Student: The target is NADH-quinone oxidoreductase subunit E from a member of the Bacteroidota, possibly just one domain of it. The binder is a 79-residue minibinder. These are the two starting chains.
Target: MNDQEKRSELLNYLHEMQNSHPQQYLTEEVLNSAAQKYGLTKAEIYGVASYYSMFSLKPRGKYIIRICQSPVCQMMGSQSLTEFLENKLRLVAGETTSDGIFTLEHTECLGRCGKAPSMMVNKDVFTELTQEKLESLIEKLKTEAK
Starting binder: GKEEEKLIKKFYKENKKLIKEVLKMAEKKKKGKISMKELLKKMGEFEDHVASKYPMNDANYHDDMRILNPLLMEILKKV
Where does the binder sit?

Tutor: This subunit belongs to respiratory complex I, which passes electrons from NADH to quinone. The site combines the target's N-terminal helix (Gln4 to His15), Tyr51 to Met54, a mostly nonpolar stretch from Pro71 to Met76, and a loop from Glu108 to Gly114. The binder covers it with its second and third helices and the loop between them. Structures and outcomes here are all computed, not measured, so read every statement about binding as a prediction.

Student: Start with Gly44 to Asn plus Met56 to Trp. Gly44, on the binder's helix 2, lightly touches the target's Val72, Cys113 and Gly114; Met56, in the binder's loop, packs against the target's Met54. Would this variant bind less well than the template?

Tutor: Yes, far less well, by prediction. The model finds no reliable placement for either new side chain, so there are no contacts to compare. Both are bulkier than what they replace, and crowding is a plausible cause, but the pair can't be separated.

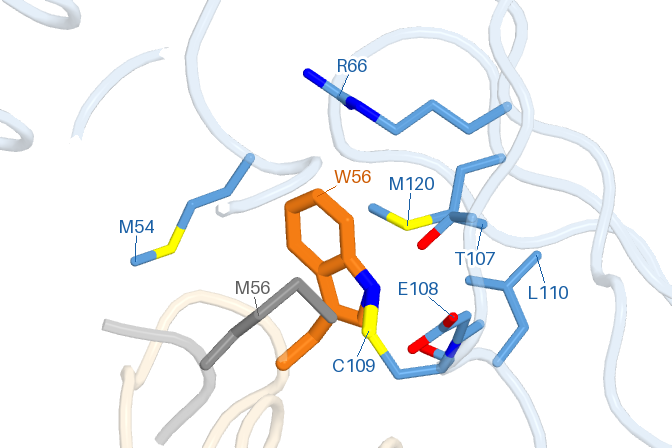
Binder Met56 to Trp, with the old side chain in gray, the new one in orange and target residues including Met54, Glu108 and Cys109 in blue. Dashes in these pictures mark polar contacts in a single prediction; the text counts only contacts that most of the models share.

Student: Next, Glu47 to Met with Ala51 to Ser, both on helix 2. Glu47 hydrogen-bonds to the target's Ser70 and to the backbone of Val72, and packs on Val72 and Cys113. Ala51 packs on the target's Cys109. Suppose someone swapped these in: an upgrade?

Tutor: No, a large downgrade is predicted. Again no trustworthy pose emerges. Met47 can't make Glu47's side-chain hydrogen bonds, which may contribute, though Ser51 changed at the same time.

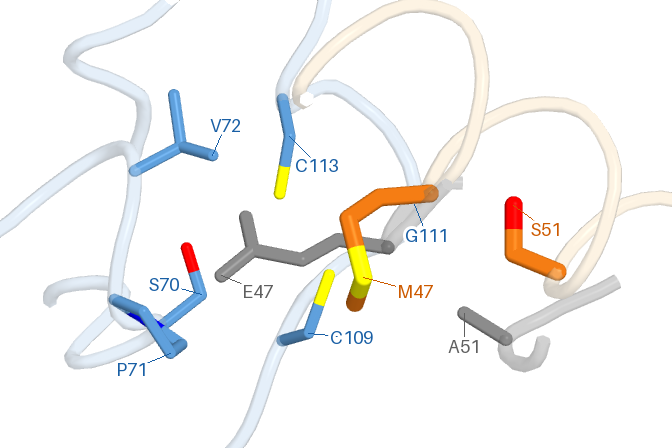
Binder Glu47 to Met and Ala51 to Ser, beside target residues including Ser70, Val72, Cys109 and Cys113.

Student: Then Leu7 to Gln with Asp63 to Asn. Leu7, on helix 1, only grazes the target's Gln4. Asp63, on helix 3, hydrogen-bonds to Gln4 and forms a salt bridge with the target's Arg7. Does this compromise binding?

Tutor: No, it is predicted to match the template, which stays as it was. Asn63 keeps the hydrogen bond to Gln4 but loses the salt bridge, and Gln7 still only brushes Gln4. Perhaps a polar side chain at 63 is enough here, without the charge.

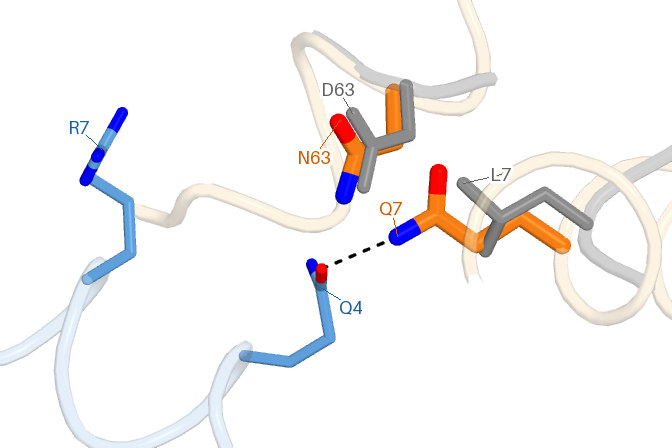
Binder Asp63 to Asn and Leu7 to Gln, near the target's Gln4 and Arg7.

Student: Now Glu47 to Ile with Tyr61 to Arg. Glu47 has the contacts already described; Tyr61, on helix 3, packs on the target's Glu108 and hydrogen-bonds to the backbone of Cys109. Identify the impact on binding strength.

Tutor: Predicted binding strength decreases sharply. Ile47 still packs on Val72 and Cys113, and adds Cys109, but both of Glu47's hydrogen bonds are gone. Arg61 keeps the bond to Cys109's backbone and loses the packing on Glu108. The likely reason is lost polar contact at 47, lost aromatic packing at 61, or both.

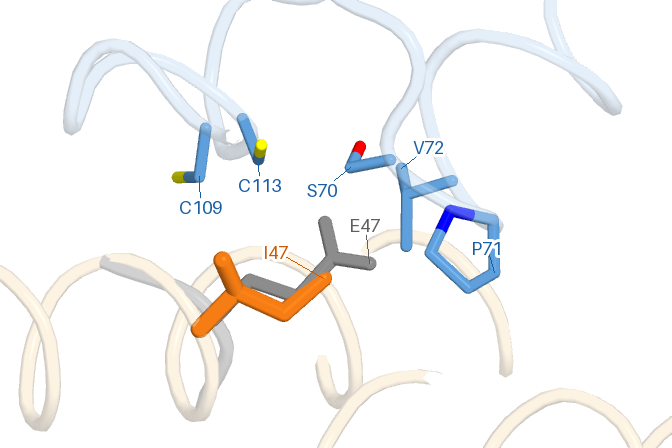
Binder Glu47 to Ile, facing the target's Ser70, Pro71, Val72, Cys109 and Cys113.

Student: What about Glu47 to Ile with Met56 to Pro? The template still has Glu47 bonded to Ser70 and Val72, and Met56 packed on the target's Met54. Is this expected to increase affinity?

Tutor: No; a large decrease is expected. No dependable pose comes out. Isoleucine's side chain can't hydrogen-bond, which may be part of the problem, but nothing here separates it from Pro56.

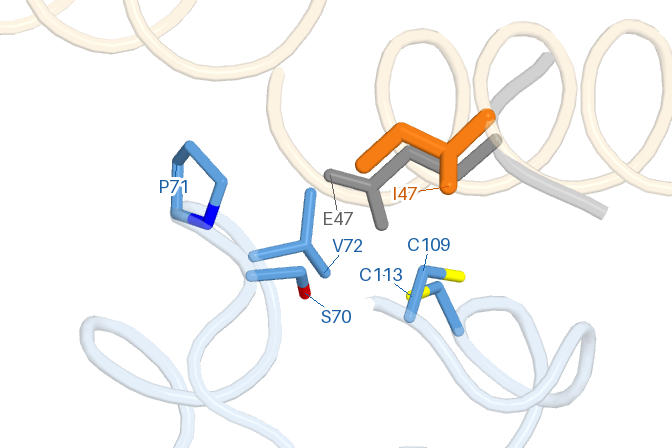
Binder Glu47 to Ile in the variant that also carries Met56 to Pro, with the target's Ser70, Val72, Cys109 and Cys113 among the residues drawn.

Student: Asp48 to Tyr with Ala59 to Ser, then. Asp48, on helix 2, packs on the target's Gly111, Arg112 and Cys113 and hydrogen-bonds to the backbone of Arg112, Cys113 and Gly114. Ala59, opening helix 3, packs on the target's Arg7, and its own backbone hydrogen-bonds to Ser8. Would it bind less well than the template?

Tutor: Yes, far less well, according to the prediction. Tyr48 retains only packing on Gly111. Ser59 gains a hydrogen bond to Arg7 and touches the target's Tyr52, but its backbone bond to Ser8 is no longer seen. Tyrosine is probably too large to replace the small, charged Asp48 in this loop.

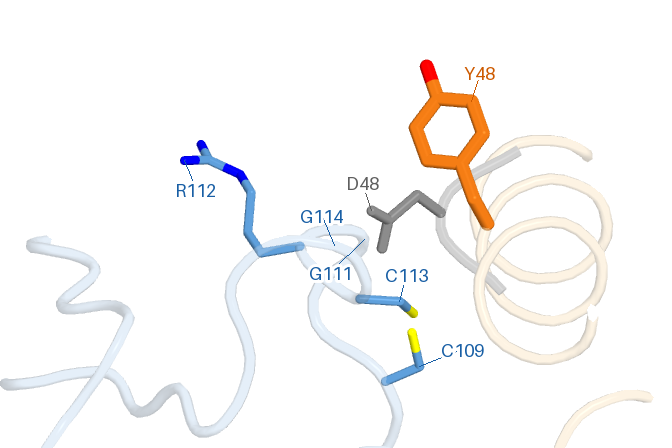
Binder Asp48 to Tyr, against the target's loop residues Cys109, Gly111, Arg112, Cys113 and Gly114.

Student: Suppose someone swapped in Glu47 to Ile and Asp58 to Glu. Glu47 is as before, and Asp58, in the loop, hydrogen-bonds to the target's Ser8. Would that be an upgrade?

Tutor: No, a large downgrade in predicted binding. Ile47 again packs on Val72, Cys109 and Cys113 without hydrogen bonds. Glu58 packs on Ser8 but no longer bonds to it. Fewer polar contacts at both positions is a reasonable explanation, with the shares unknown.

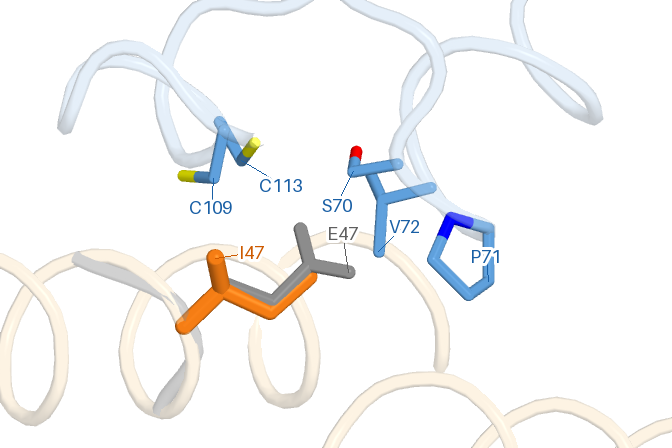
Binder Glu47 to Ile in the variant that also carries Asp58 to Glu, with the target's Ser70, Pro71, Val72, Cys109 and Cys113.

Student: Does Met36 to Tyr with Asp58 to Pro compromise binding? Met36, on helix 2, lightly touches the target's Met75, while Asp58 holds its hydrogen bond to Ser8.

Tutor: Yes, the prediction has it badly compromised, with no credible pose to inspect. Proline's side chain can't hydrogen-bond to Ser8, a possible factor, but Tyr36 may matter too.

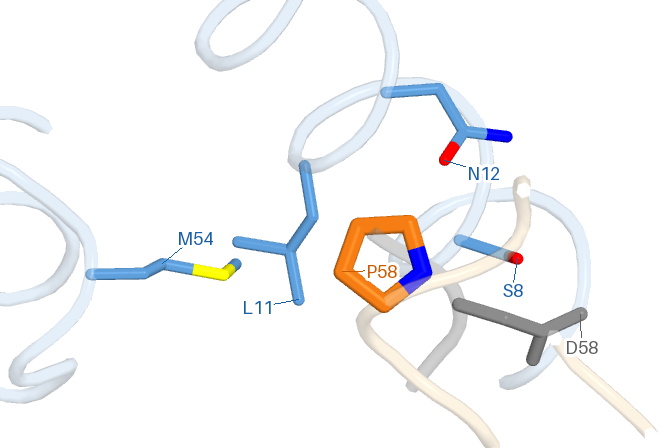
Binder Asp58 to Pro, near the target's Ser8, Leu11, Asn12 and Met54.

Student: Consider Leu7 to Glu with Met65 to Arg. Leu7 just grazes the target's Gln4; Met65, on helix 3, packs on Cys109. Identify the impact on binding strength.

Tutor: Predicted binding strength increases, so both substitutions enter the template. Arg65 forms a salt bridge with the target's Glu108, and the binder's Met56 now packs there too. The binder's Arg66 gives up its packing on the target's Tyr51, and Glu7 makes no lasting contact. Opposite charges at 65 and 108 are the likeliest reason, though Arg65 was not tested alone.

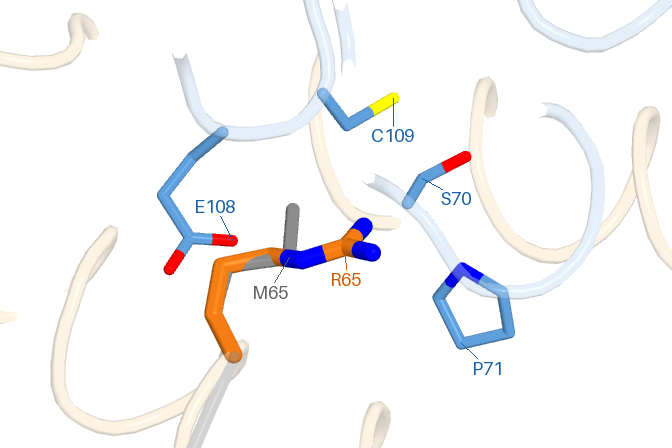
Binder Met65 to Arg, with the target's Ser70, Pro71, Glu108 and Cys109.

Student: On that updated template, take Asn57 to Glu with Met73 to Trp. Asn57, in the loop, hydrogen-bonds to the target's Asn12 and packs on His15. Met73, on helix 3, packs on Pro71. Is affinity expected to increase?

Tutor: Yes, an increase is expected, and both substitutions are carried forward. Glu57 packs on Asn12 and His15 and hydrogen-bonds to His15. Trp73 reaches Pro71, Gln74 and Met75. The larger aromatic surface at 73 and the new polar contact at 57 both fit the gain; neither can claim it alone.

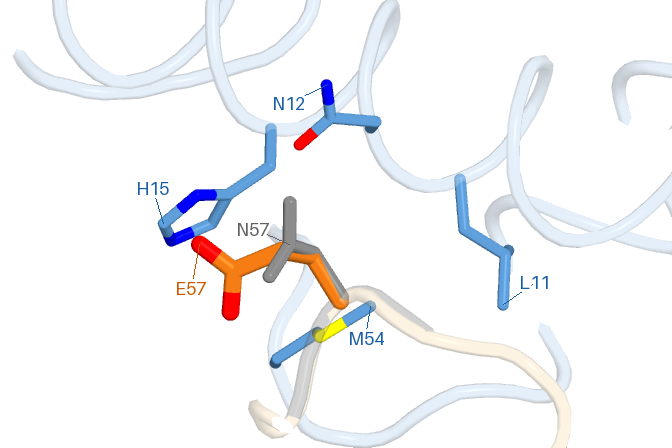
Binder Asn57 to Glu, beside the target's Leu11, Asn12, His15 and Met54.

Student: Met43 to Arg with Asp48 to Glu keeps an acid at 48. Met43 lightly touches the target's Val72, and Asp48 still bonds to the 112 to 114 backbone. Would it bind less well than the template?

Tutor: Yes, far less well, the model predicts. It offers no convincing pose, so the contacts can't explain why. Glutamate is longer than aspartate and may fit poorly, but Arg43 is an equally open suspect.

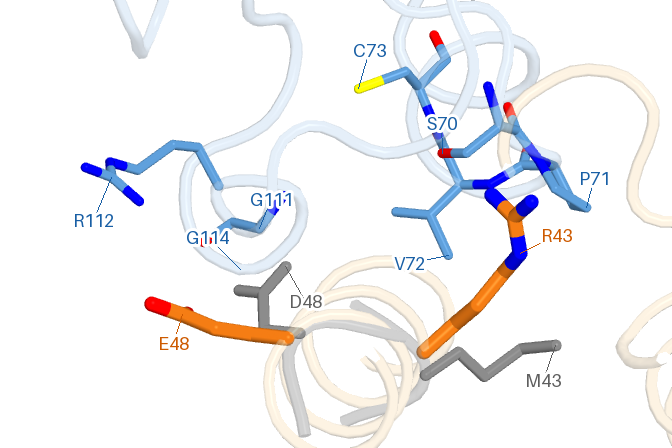
Binder Asp48 to Glu and Met43 to Arg, laid onto the earlier design's pose, with the target's Val72, Gly111, Arg112 and Gly114 among the residues drawn.

Student: Suppose Asp48 becomes Lys and Ala51 becomes Tyr. Asp48 has its usual loop contacts and Ala51 packs on Cys109. An upgrade?

Tutor: No, a large downgrade is predicted. Lys48 has only slight contact with Gly111, while Tyr51 still packs on Cys109. Elsewhere, the binder's Lys41 loses its bond to Gly114's backbone and Asp58 its bond to Ser8. Swapping a short acid for a long, positively charged side chain likely hurts at 48, but Tyr51 may add to the damage.

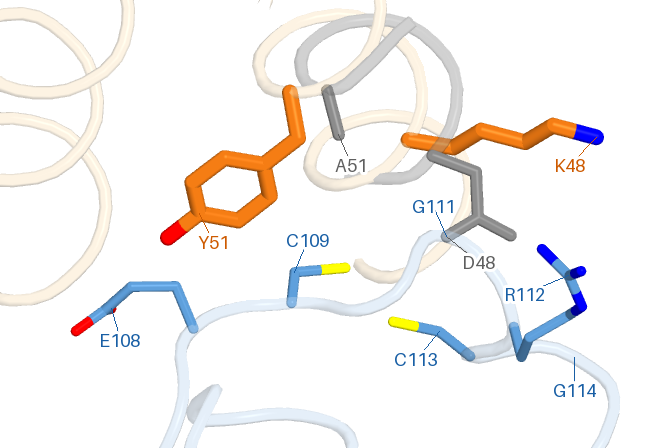
Binder Asp48 to Lys and Ala51 to Tyr, around the target's Glu108, Cys109, Gly111, Arg112, Cys113 and Gly114.

Student: Does Asp48 to Ile with Tyr61 to His compromise binding? Asp48 bonds to the loop backbone; Tyr61 packs on Glu108 and bonds to Cys109's backbone.

Tutor: Yes, severely, by prediction. The whole pose shifts. Ile48 packs on Gly111 and Cys113 but can't hydrogen-bond through its side chain, and His61 packs on the target's Tyr51 instead of its old partners. Lost polar contacts are the probable reason, spread across both positions.

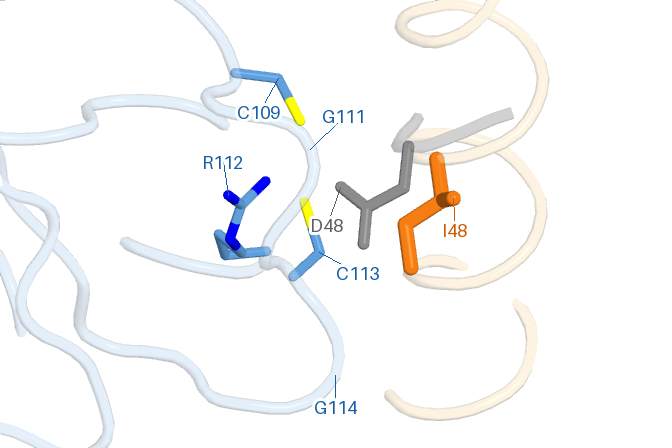
Binder Asp48 to Ile, at the target's Cys109, Gly111, Arg112, Cys113 and Gly114.

Student: Asp48 to Gln with Leu76 to Asp comes next. Asp48's contacts are unchanged, and Leu76, on helix 3, packs on the target's Met75. What is the impact on binding strength?

Tutor: Predicted binding strength decreases greatly, with no pose worth interpreting. Gln48 is longer and uncharged, and Asp76 puts a charge where a nonpolar side chain met Met75. Either could contribute.

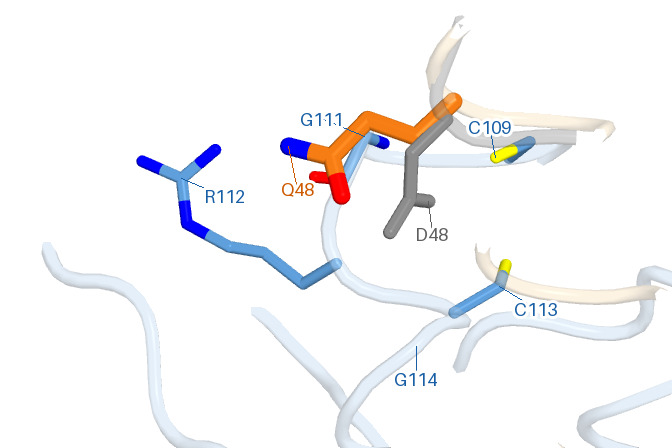
Binder Asp48 to Gln, laid onto the earlier design's pose, with the target's Gly111, Arg112, Cys113 and Gly114 among the residues drawn.

Student: Is Asp48 to Lys with Asp63 to Pro expected to increase affinity? Asp48 holds the loop, and Asp63 contacts Gln4 and Arg7.

Tutor: No; a large decrease is expected. The pose shifts, Lys48 only packs on Gly111, and Pro63 makes no stable contact. Glu57 also loses Asn12 and its bond to His15. Both substitutions remove an acid and its polar contacts, which probably matters, in unknown proportion.

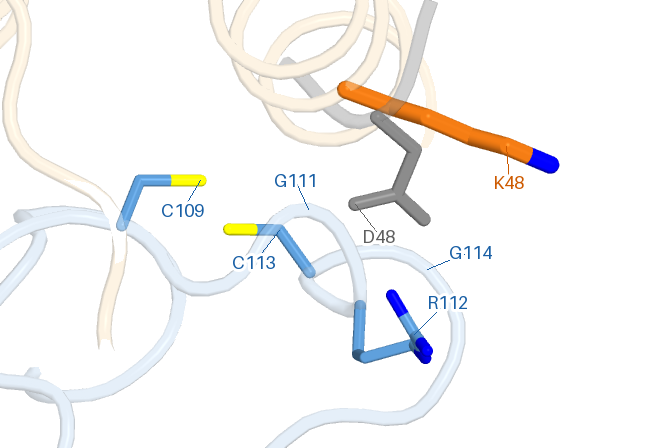
Binder Asp48 to Lys in the variant that also carries Asp63 to Pro, with the target's Gly111, Arg112, Cys113 and Gly114 among the residues drawn.

Student: And Tyr61 to Arg with Leu72 to Phe? Tyr61 packs on Glu108 and bonds to Cys109's backbone; Leu72, on helix 3, packs on Pro71. Would it bind less well than the template?

Tutor: Yes, far less well, as predicted. Arg61 only skims Cys109 and Leu110, while Phe72 still packs on Pro71. Glu47 loses its bond to Val72's backbone, and Lys41 its bond to Gly114's. Losing tyrosine's aromatic packing is the likelier cause, though Phe72 isn't cleared.

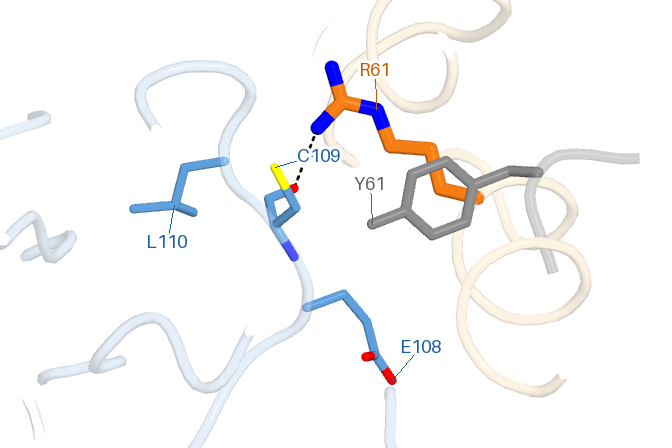
Binder Tyr61 to Arg, near the target's Glu108, Cys109 and Leu110.

Student: So which design stands as the overall best?

Tutor: The template carrying Leu7 to Glu, Met65 to Arg, Asn57 to Glu and Met73 to Trp. It is predicted to bind far better than the starting design.
Final binder: GKEEEKEIKKFYKENKKLIKEVLKMAEKKKKGKISMKELLKKMGEFEDHVASKYPMEDANYHDDRRILNPLLWEILKKV

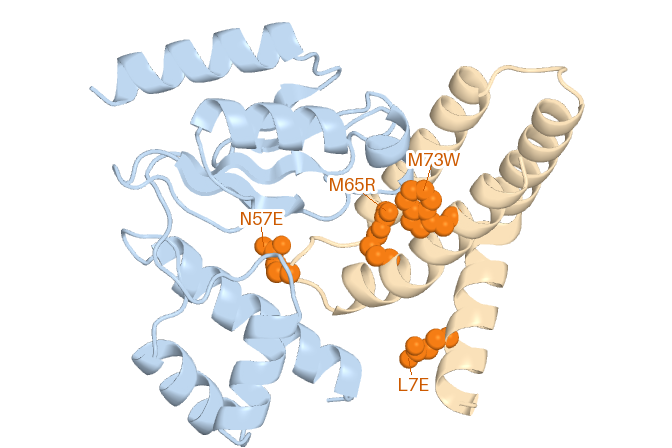
The whole final complex, with the target in pale blue, the binder in pale orange and the side chains that differ from the start as orange spheres.

Student: What does this target want from a binder?

Tutor: The predictions favor a short acid at 48, facing the backbone of the target's 112 to 114 loop. Tyr, Glu, Lys, Ile and Gln there all came with large predicted losses, though always alongside a second substitution. They also favor Glu at 47, bonded to Ser70 and Val72; Met and Ile fared badly, with the same caveat. At 61, keep Tyr for Glu108 and Cys109, since Arg and His variants did poorly.

Around these, the favored pattern is a positive charge at 65 to meet Glu108, a broad aromatic at 73 over Pro71 and Met75, nonpolar side chains at 72 and 76, and Glu at 57 near His15. Asp58 suits Ser8, and neither Glu nor Pro replaced it well in combination. Position 63 looks more forgiving: Asn is tolerated, while Pro appeared only in a failing pair. Above all, avoid trading the polar contacts at 47 and 48 for greasy bulk.